Researcher: The target is an Hpt domain-containing protein from Eubacteriales: MSLYKFYRAIDGDFEAACRRFYNENMLQKFLIRFLDEPCCAELNDALGRHDRDAAIKAVHTLTGQARSFGFIRLEKKSAALLQALRGNRDEEITELRYEVTAEYIGIVQAIRSLASELGIFM

The starting minibinder is: MSNYRDELKFIKEALEDALKQLKKKGASKEAVKEVFDAYANLAKSALDGLEEEGDDEARDEYREAFRELKKKVDKIIKAQ

Folding the sequences together gives this model.
């Protein structure tokens, strides 16, 4: 039930994630490992430096990860940010950066709660 | 940072096991590709990490390993 609770908390697609990772045990292991993924930090660093190409690379990778894990809201927001970056739509980039970061933080907090419940992965 | 080799090893082994089970079950072309793509997406960040650290030998080794796994995927799909 821990994985079901996690996906409900983030409004994610549990069935798709299970299908993509083949089984729940493997999905759980990769969720814990997601805490170490640098893409969101790299995205925000690139945006702060005004390095559009680096930001595109980071957000493209983050979008793929979000899709794999069934993080529906993160996938939508990061894909929208990717398109705004490709189109140089500065007002959208600013707003979507905050939305992506907020969603990412919520997911990280939910993963930390999952790990705490399991005890054996922290 | 030094954990990129460990991450890629974990991803590779998990994918190898998943593909073995999918082949055993006669999984559809779409199911096999969906699983491969999910794991490949996870490997991308760690491969980039090896490149940034200048560990070109490990990066090239793992790129080749994933290329070989793609060939296995193609064989599984073709057998259908």
């Amino acid at each position: 039930m821990s994985l079901y609770k996690f996906y409900r908390a983030i409004d994610g697609d549990f069935e798709a994630a299970c299908r993509r990772f083949y089984n729940e045990n493997m999905l759980q292991k990769f969720l814990i490992r997601f805490l170490d993924e640098p893409c969101c930090a790299e995205l925000n660093d690139a945006l702060g430096r005004h390095d559009r190409d680096a930001a595109i690379k980071a957000v493209h990778t983050l979008t793929g990860q979000a899709r794999s894990f069934g993080f529906i809201r993160l996938e939508k927001k990061s894909a929208a940010l990717l398109q705004a970056l490709r189109g140089n739509r500065d007002e959208e980039i600013t707003e979507l950066r905050y939305e992506v970061t907020a969603e990412y933080i919520g997911i990280v907090q939910a993963i930390r709660s999952l790990a705490s419940e399991l005890g054996i992965f922290m | 940072m030094s954990n990129y080799r460990d991450e890629l090893k974990f991803i590779k082994e998990a994918l190898e096991d998943a593909l073995k089970q999918l082949k055993k079950k006669g999984a559809s072309k779409e199911a096999v590709k969906e699983v491969f793509d999910a794991y490949a997406n996870l490997a991308k960040s760690a491969l980039d990490g090896l490149e940034e650290e200048g560990d070109d030998e490990a990066r090239d080794e793992y790129r080749e390993a994933f290329r070989e796994l793609k060939k296995k995927v193609d064989k599984i799909i073709k057998a259908q």

Modeller: All structures and binding outcomes here come from a prediction model, not from lab measurements.

Researcher: What does L42I, on the binder's second helix, do?

Modeller: It is predicted to strengthen binding greatly, and becomes the working design. Leucine rests against the target's F21, F30 and F69. Isoleucine keeps these and adds Q65 and S68, so its branched shape probably fits the aromatic patch better, although binder N41 loses a hydrogen bond to the target's G64 backbone.

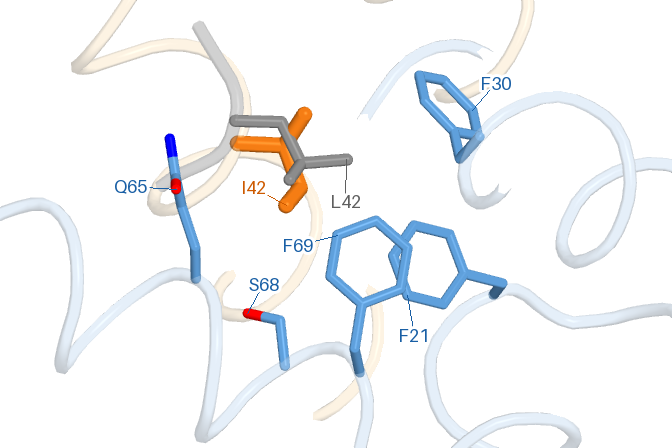
L42I, with the old side chain gray, the new one orange, and target F21, F30, Q65, S68 and F69 blue. Dashes in these pictures mark polar contacts in a single prediction; some don't hold up in repeat predictions, and the text doesn't count them.

Researcher: And N41Y, next door?

Modeller: It comes out far behind in the prediction. Tyrosine still touches target G64, but trades asparagine's hydrogen bond with S68 for one with the H60 backbone. Binder A38 and I42 also lose target S68, suggesting that the ring displaces this stretch of helix.

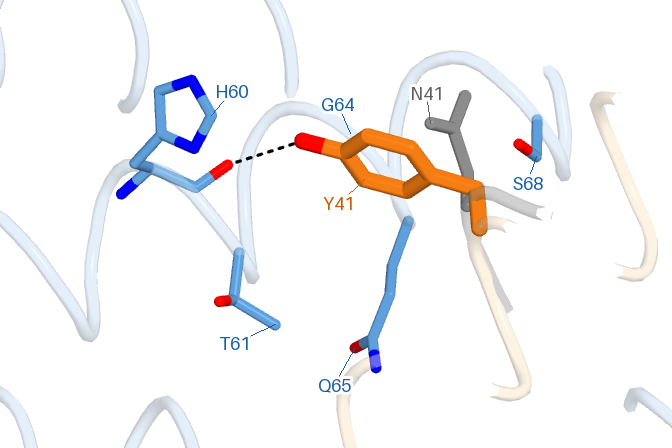
N41Y beside target H60, G64 and S68.

Researcher: What about L22K, on the first helix?

Modeller: Predicted affinity falls sharply. Leucine lies against target Y22, whereas with lysine the binder has no reliable placement. A charge may be a poor substitute for that nonpolar contact.

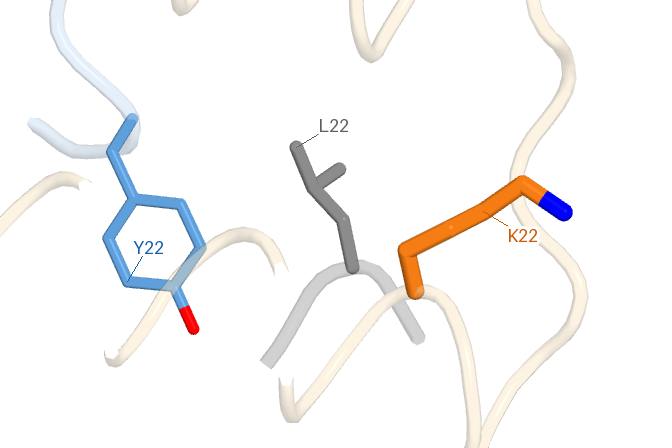
L22K with target Y22.

Researcher: And an aromatic there, L22Y?

Modeller: That is far inferior by the score too, and the binding arrangement is again uncertain. With both replacements behind, the contact with target Y22 seems to favor leucine's compact, aliphatic shape.

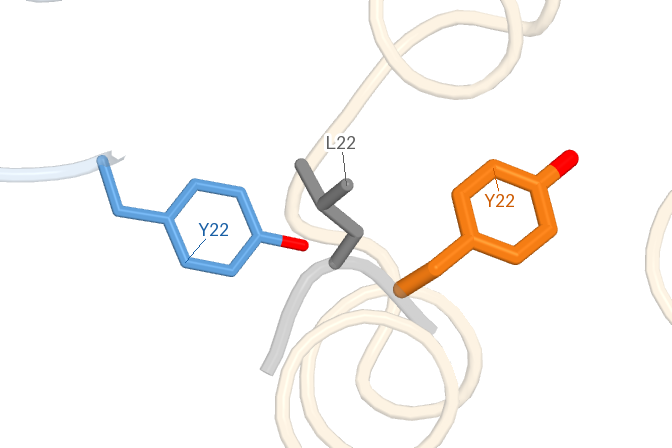
L22Y with target Y22.

Researcher: How does Q21A+L22I+E34I+V35L, across both helices, fare?

Modeller: It is predicted to weaken binding greatly. Beforehand, binder Q21 and L22 touch target Y22, V35 touches target R20, and E34 forms salt bridges with target R19 and R20. The variant has no dependable pose. Losing the charge pairs could matter, but this step isolates no single change.

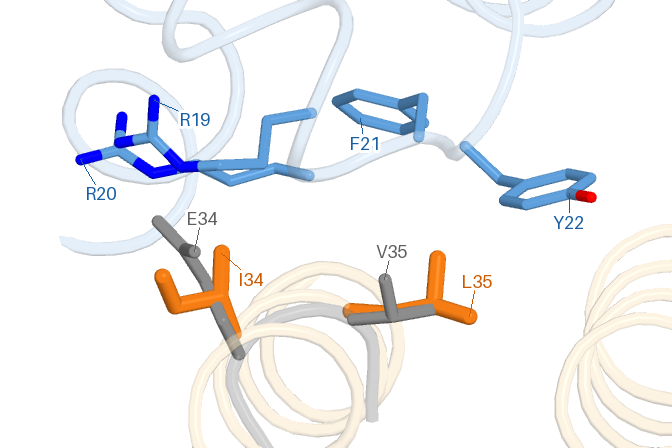
E34I+V35L laid onto the earlier design's pose, near target R19, R20, F21 and Y22.

Researcher: What happens with F10L+I11V+Q21E+N41S?

Modeller: It comes out behind in the prediction. On the first helix, V11 and E21 retain their respective target partners, F30 and Y22, but L10 no longer reaches target M26. On the second, S41 lacks the hydrogen bond to target S68. The shorter side chains may together loosen the fit.

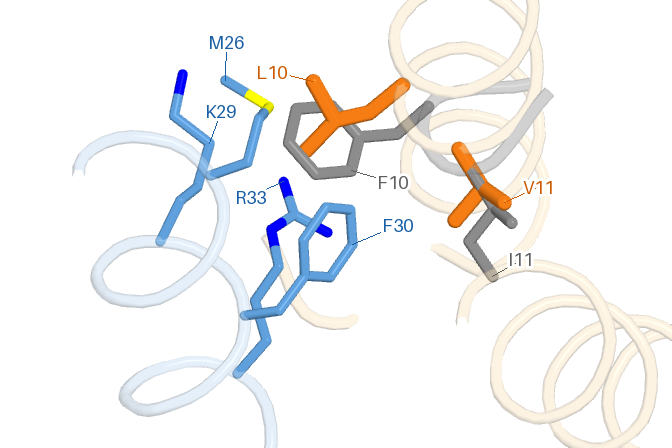
F10L+I11V with target M26, K29, F30 and R33.

Researcher: And E34M alone?

Modeller: Predicted affinity falls steeply, and no clear docking emerges. Methionine offers length but no negative charge, which suggests that glutamate's salt bridges to target R19 and R20 help anchor the second helix.

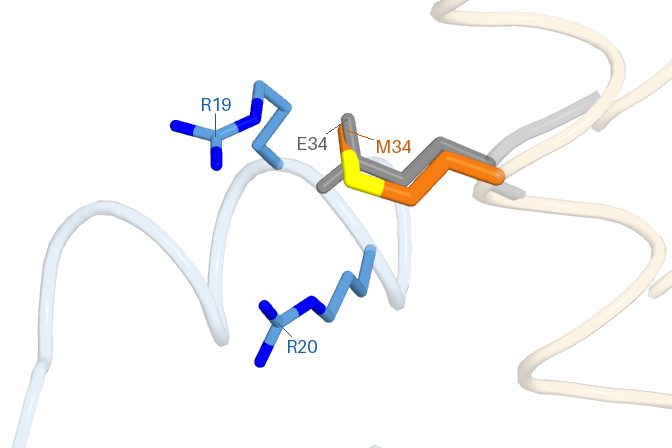
E34M laid onto the earlier design's pose, beside target R19 and R20.

Researcher: What does E7L do, early in the first helix?

Modeller: It is predicted to diminish binding greatly. Glutamate pairs with target R33, though it also sits near the like-charged E37. Leucine still touches R33 but cannot form the salt bridge, and binder A14, V35 and A38 each lose a contact. The arginine seems to favor a polar partner.

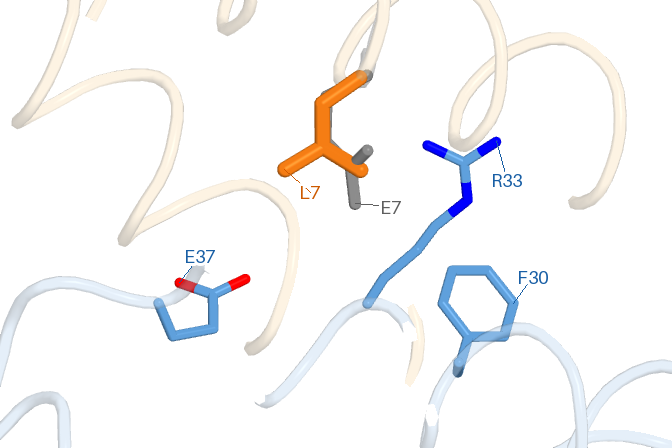
E7L among target F30, R33 and E37.

Researcher: How about A46Y, on the second helix?

Modeller: It is superior by the score and joins the working design. Alanine has no consistent partner, while tyrosine reaches target P38, as binder Y4 now does too. Covering this extra surface plausibly outweighs the contacts that binder V35 and A38 lose with target R20 and S68.

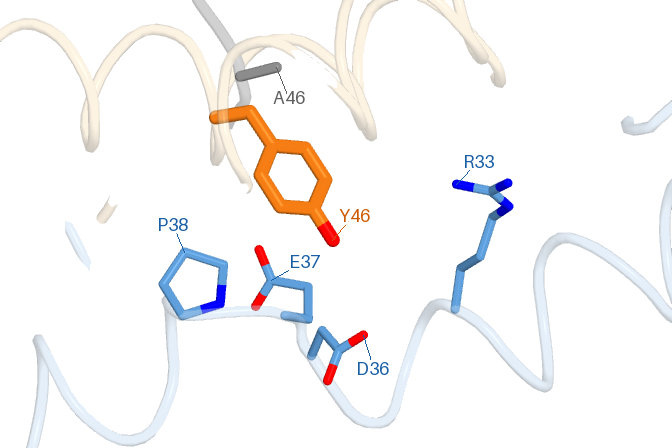
A46Y with target R33, D36, E37 and P38.

Researcher: And V35D, earlier in that helix?

Modeller: It comes out far behind in the prediction, with no trustworthy pose. Valine only grazes target R19, R20 and Y22, so its contacts hardly explain this. Despite the nearby arginines, aspartate may be costly to shield from water, or may unsettle the helix.

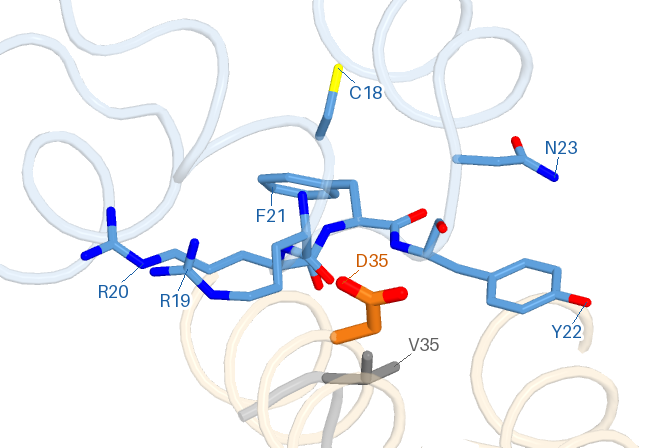
V35D laid onto the earlier design's pose, near target R19, R20, F21 and Y22.

Researcher: What about A31Q, a turn away?

Modeller: Predicted affinity is about level, so A31 stays. Alanine makes no steady contact and glutamine merely brushes target R19, apparently too little to matter.

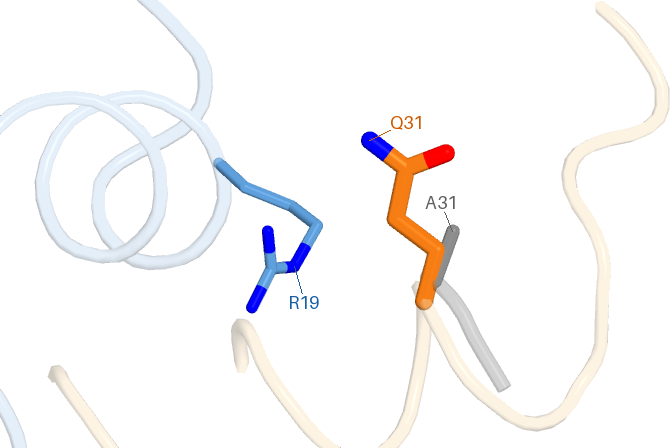
A31Q near target R19.

Researcher: What does D48N do, farther along the second helix?

Modeller: It is predicted to boost binding and is carried forward. Aspartate forms a salt bridge with target K57. Asparagine stays against K57 and hydrogen-bonds to target T61, taking over from binder K44. Binder Y46 also gains a hydrogen bond to the target's R33 backbone. These bonds seem to repay the lost charge pair.

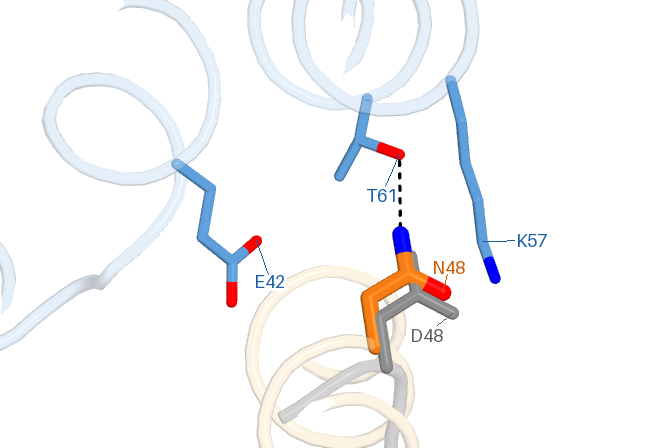
D48N with target E42, K57 and T61.

Researcher: And K44L, one turn back?

Modeller: It is about even by the score and is not kept. Both side chains lie against target T61, suggesting that this contact does not need the charge.

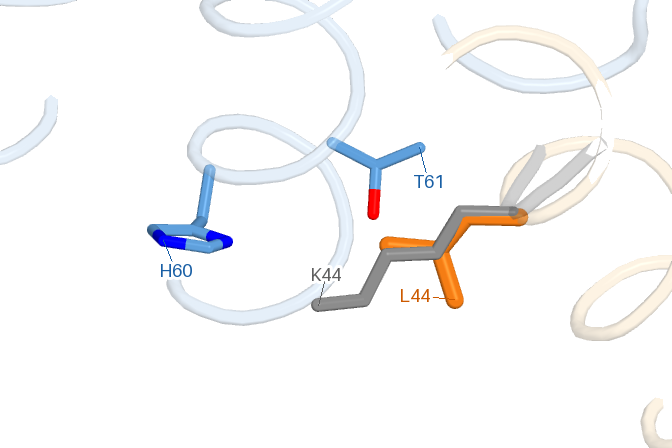
K44L beside target H60 and T61.

Researcher: How does E52A, on the same helix, fare?

Modeller: Predicted binding hardly moves, and E52 remains. Either residue only skims target E42, so there is probably little repulsion to relieve.

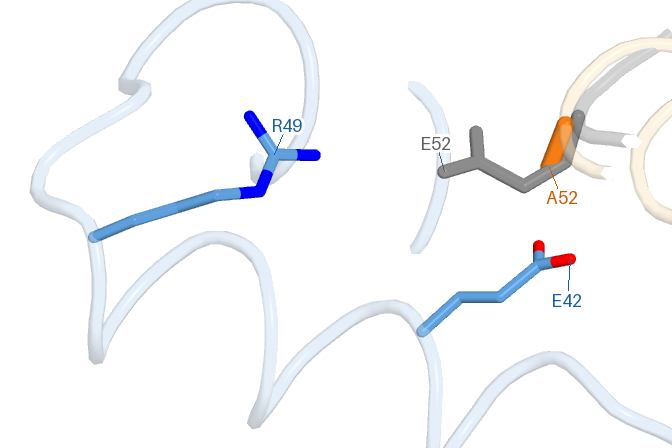
E52A with target E42 and R49.

Researcher: What about F10L+I42A+S45K+N48K?

Modeller: Predicted affinity falls a long way, and the binder's position becomes uncertain. The changes shrink two side chains that meet target F30, and put lysines in place of the hydrogen-bond partners of target E37 and T61. Poorer packing and repulsion from target K57 are both plausible, but cannot be separated.

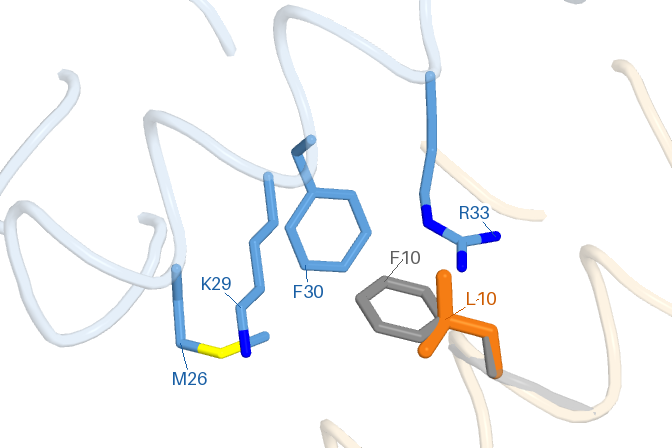
F10L laid onto the earlier design's pose, with target M26, K29, F30 and R33.

Researcher: And N3K+E7N+S45G+G49A?

Modeller: It comes out ahead in the prediction, and all four enter the working design. On the first helix, K3 gains a contact with target D36. N7 hydrogen-bonds to target R33 and D36, where glutamate paired with R33 but put a like charge near D36. On the second helix, G45 gives up serine's hydrogen bond to target E37, while position 49 remains at the fringe of target P38 and E42. A better match to the acidic patch may explain the gain, though no one change can take the credit.

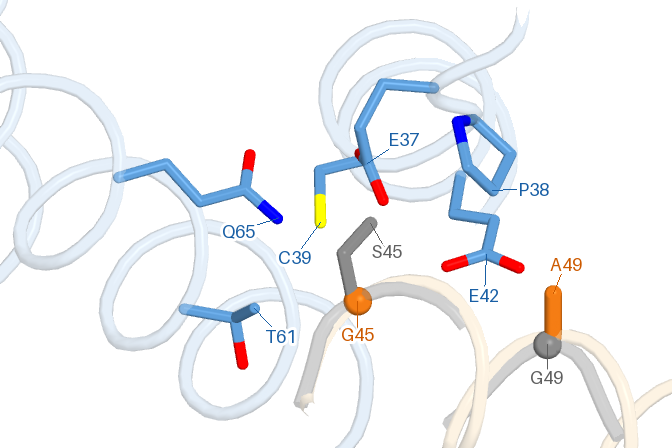
S45G+G49A near target E37, P38, C39, E42, T61 and Q65.

Researcher: What happens with F10E+Y39Q+K44F+Y46E?

Modeller: It is far inferior by the score, with no settled binding mode. Three aromatics disappear: F10 and Y39, which both meet target F30, and Y46, which by now lies along target D36 and E37, where glutamate could be repelled. Phenylalanine also replaces the lysine beside target T61. Any of these may contribute.

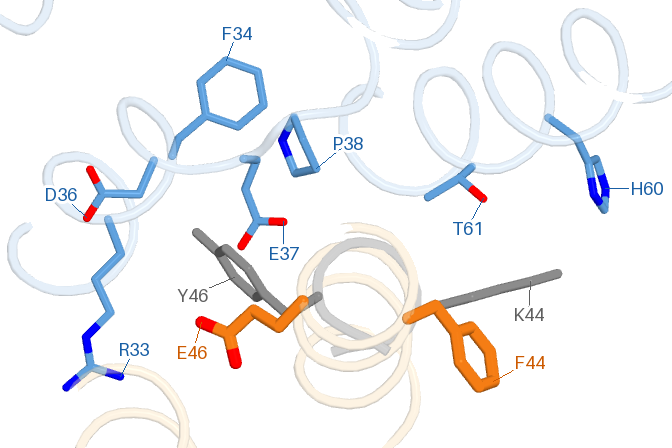
K44F+Y46E with target R33, D36, E37, P38, H60 and T61.

Researcher: And D6E, on the first helix?

Modeller: The prediction is essentially a tie, so D6 stays. Both acids make only glancing contact with target R33, and the extra length appears to add nothing.

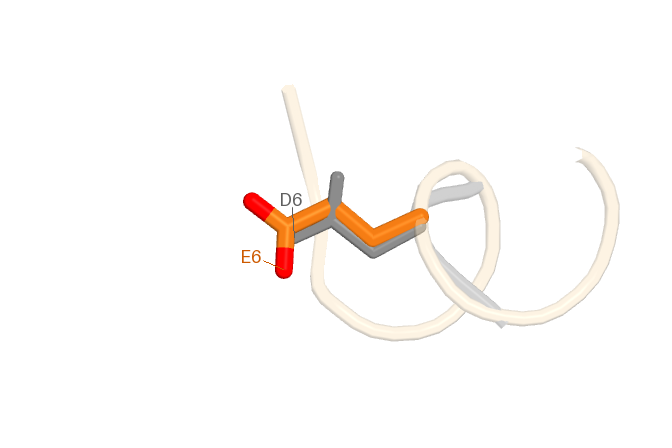
D6E, with no target residue close enough to be drawn.

Researcher: How does F10D+Q21I+A38L+K44S do?

Modeller: It is predicted to weaken binding severely. D10 forms salt bridges with target K29 and R33 but loses M26, and binder N7 loses its hydrogen bond to R33. Binder I21 and A18 let go of target Y22, and S44 scarcely reaches target T61, although L38 adds target S68. The new contacts apparently cannot offset the combined losses.

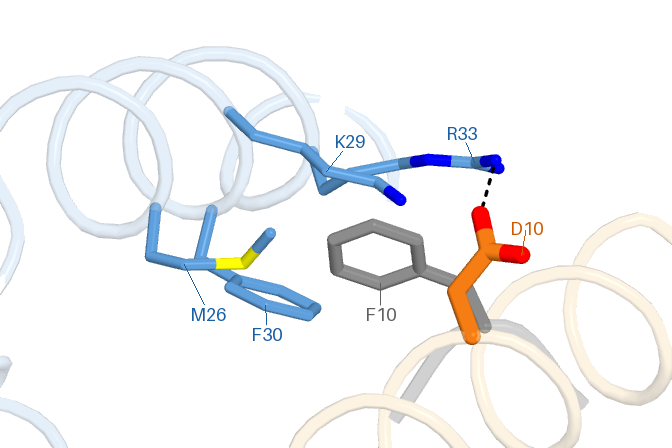
F10D among target M26, K29, F30 and R33.

Researcher: Which design is best overall?

Modeller: The one carrying N3K+E7N+L42I+S45G+A46Y+D48N+G49A. It comes out far ahead of the start in the prediction, with a confidently modelled interface. Its sequence is: MSKYRDNLKFIKEALEDALKQLKKKGASKEAVKEVFDAYANIAKGYLNALEEEGDDEARDEYREAFRELKKKVDKIIKAQ

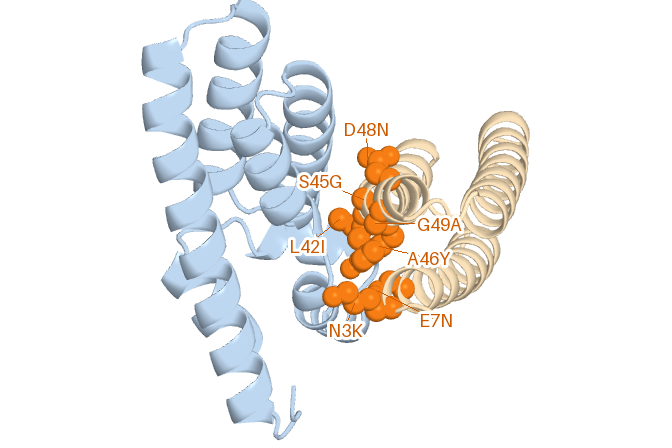
The final complex, with the target pale blue, the binder pale orange, and side chains that differ from the start as orange spheres.

Researcher: So what does this target want from a binder?

Modeller: The predictions favor a hydrophobic center against target F21, M26, F30 and F69. Isoleucine at binder position 42 has the clearest support. The aromatics F10 and Y39 complete that center, though they are only ever changed alongside other residues. On one flank, the favored residues are leucine at 22 against target Y22, and glutamate at 34 facing target R19 and R20.

Elsewhere, they favor tyrosine at 46 along the target's D36 to P38 stretch, and asparagines for hydrogen bonding: at 41 to target G64 and S68, at 48 to target T61 and, on evidence from a combined step, at 7 to target R33 and D36.

They argue against lysine or tyrosine at binder position 22, a nonpolar residue at 7 or 34, aspartate at 35, tyrosine at 41, and probably smaller or charged residues in the center. The single changes at 6, 31, 44 and 52 leave predicted binding about the same.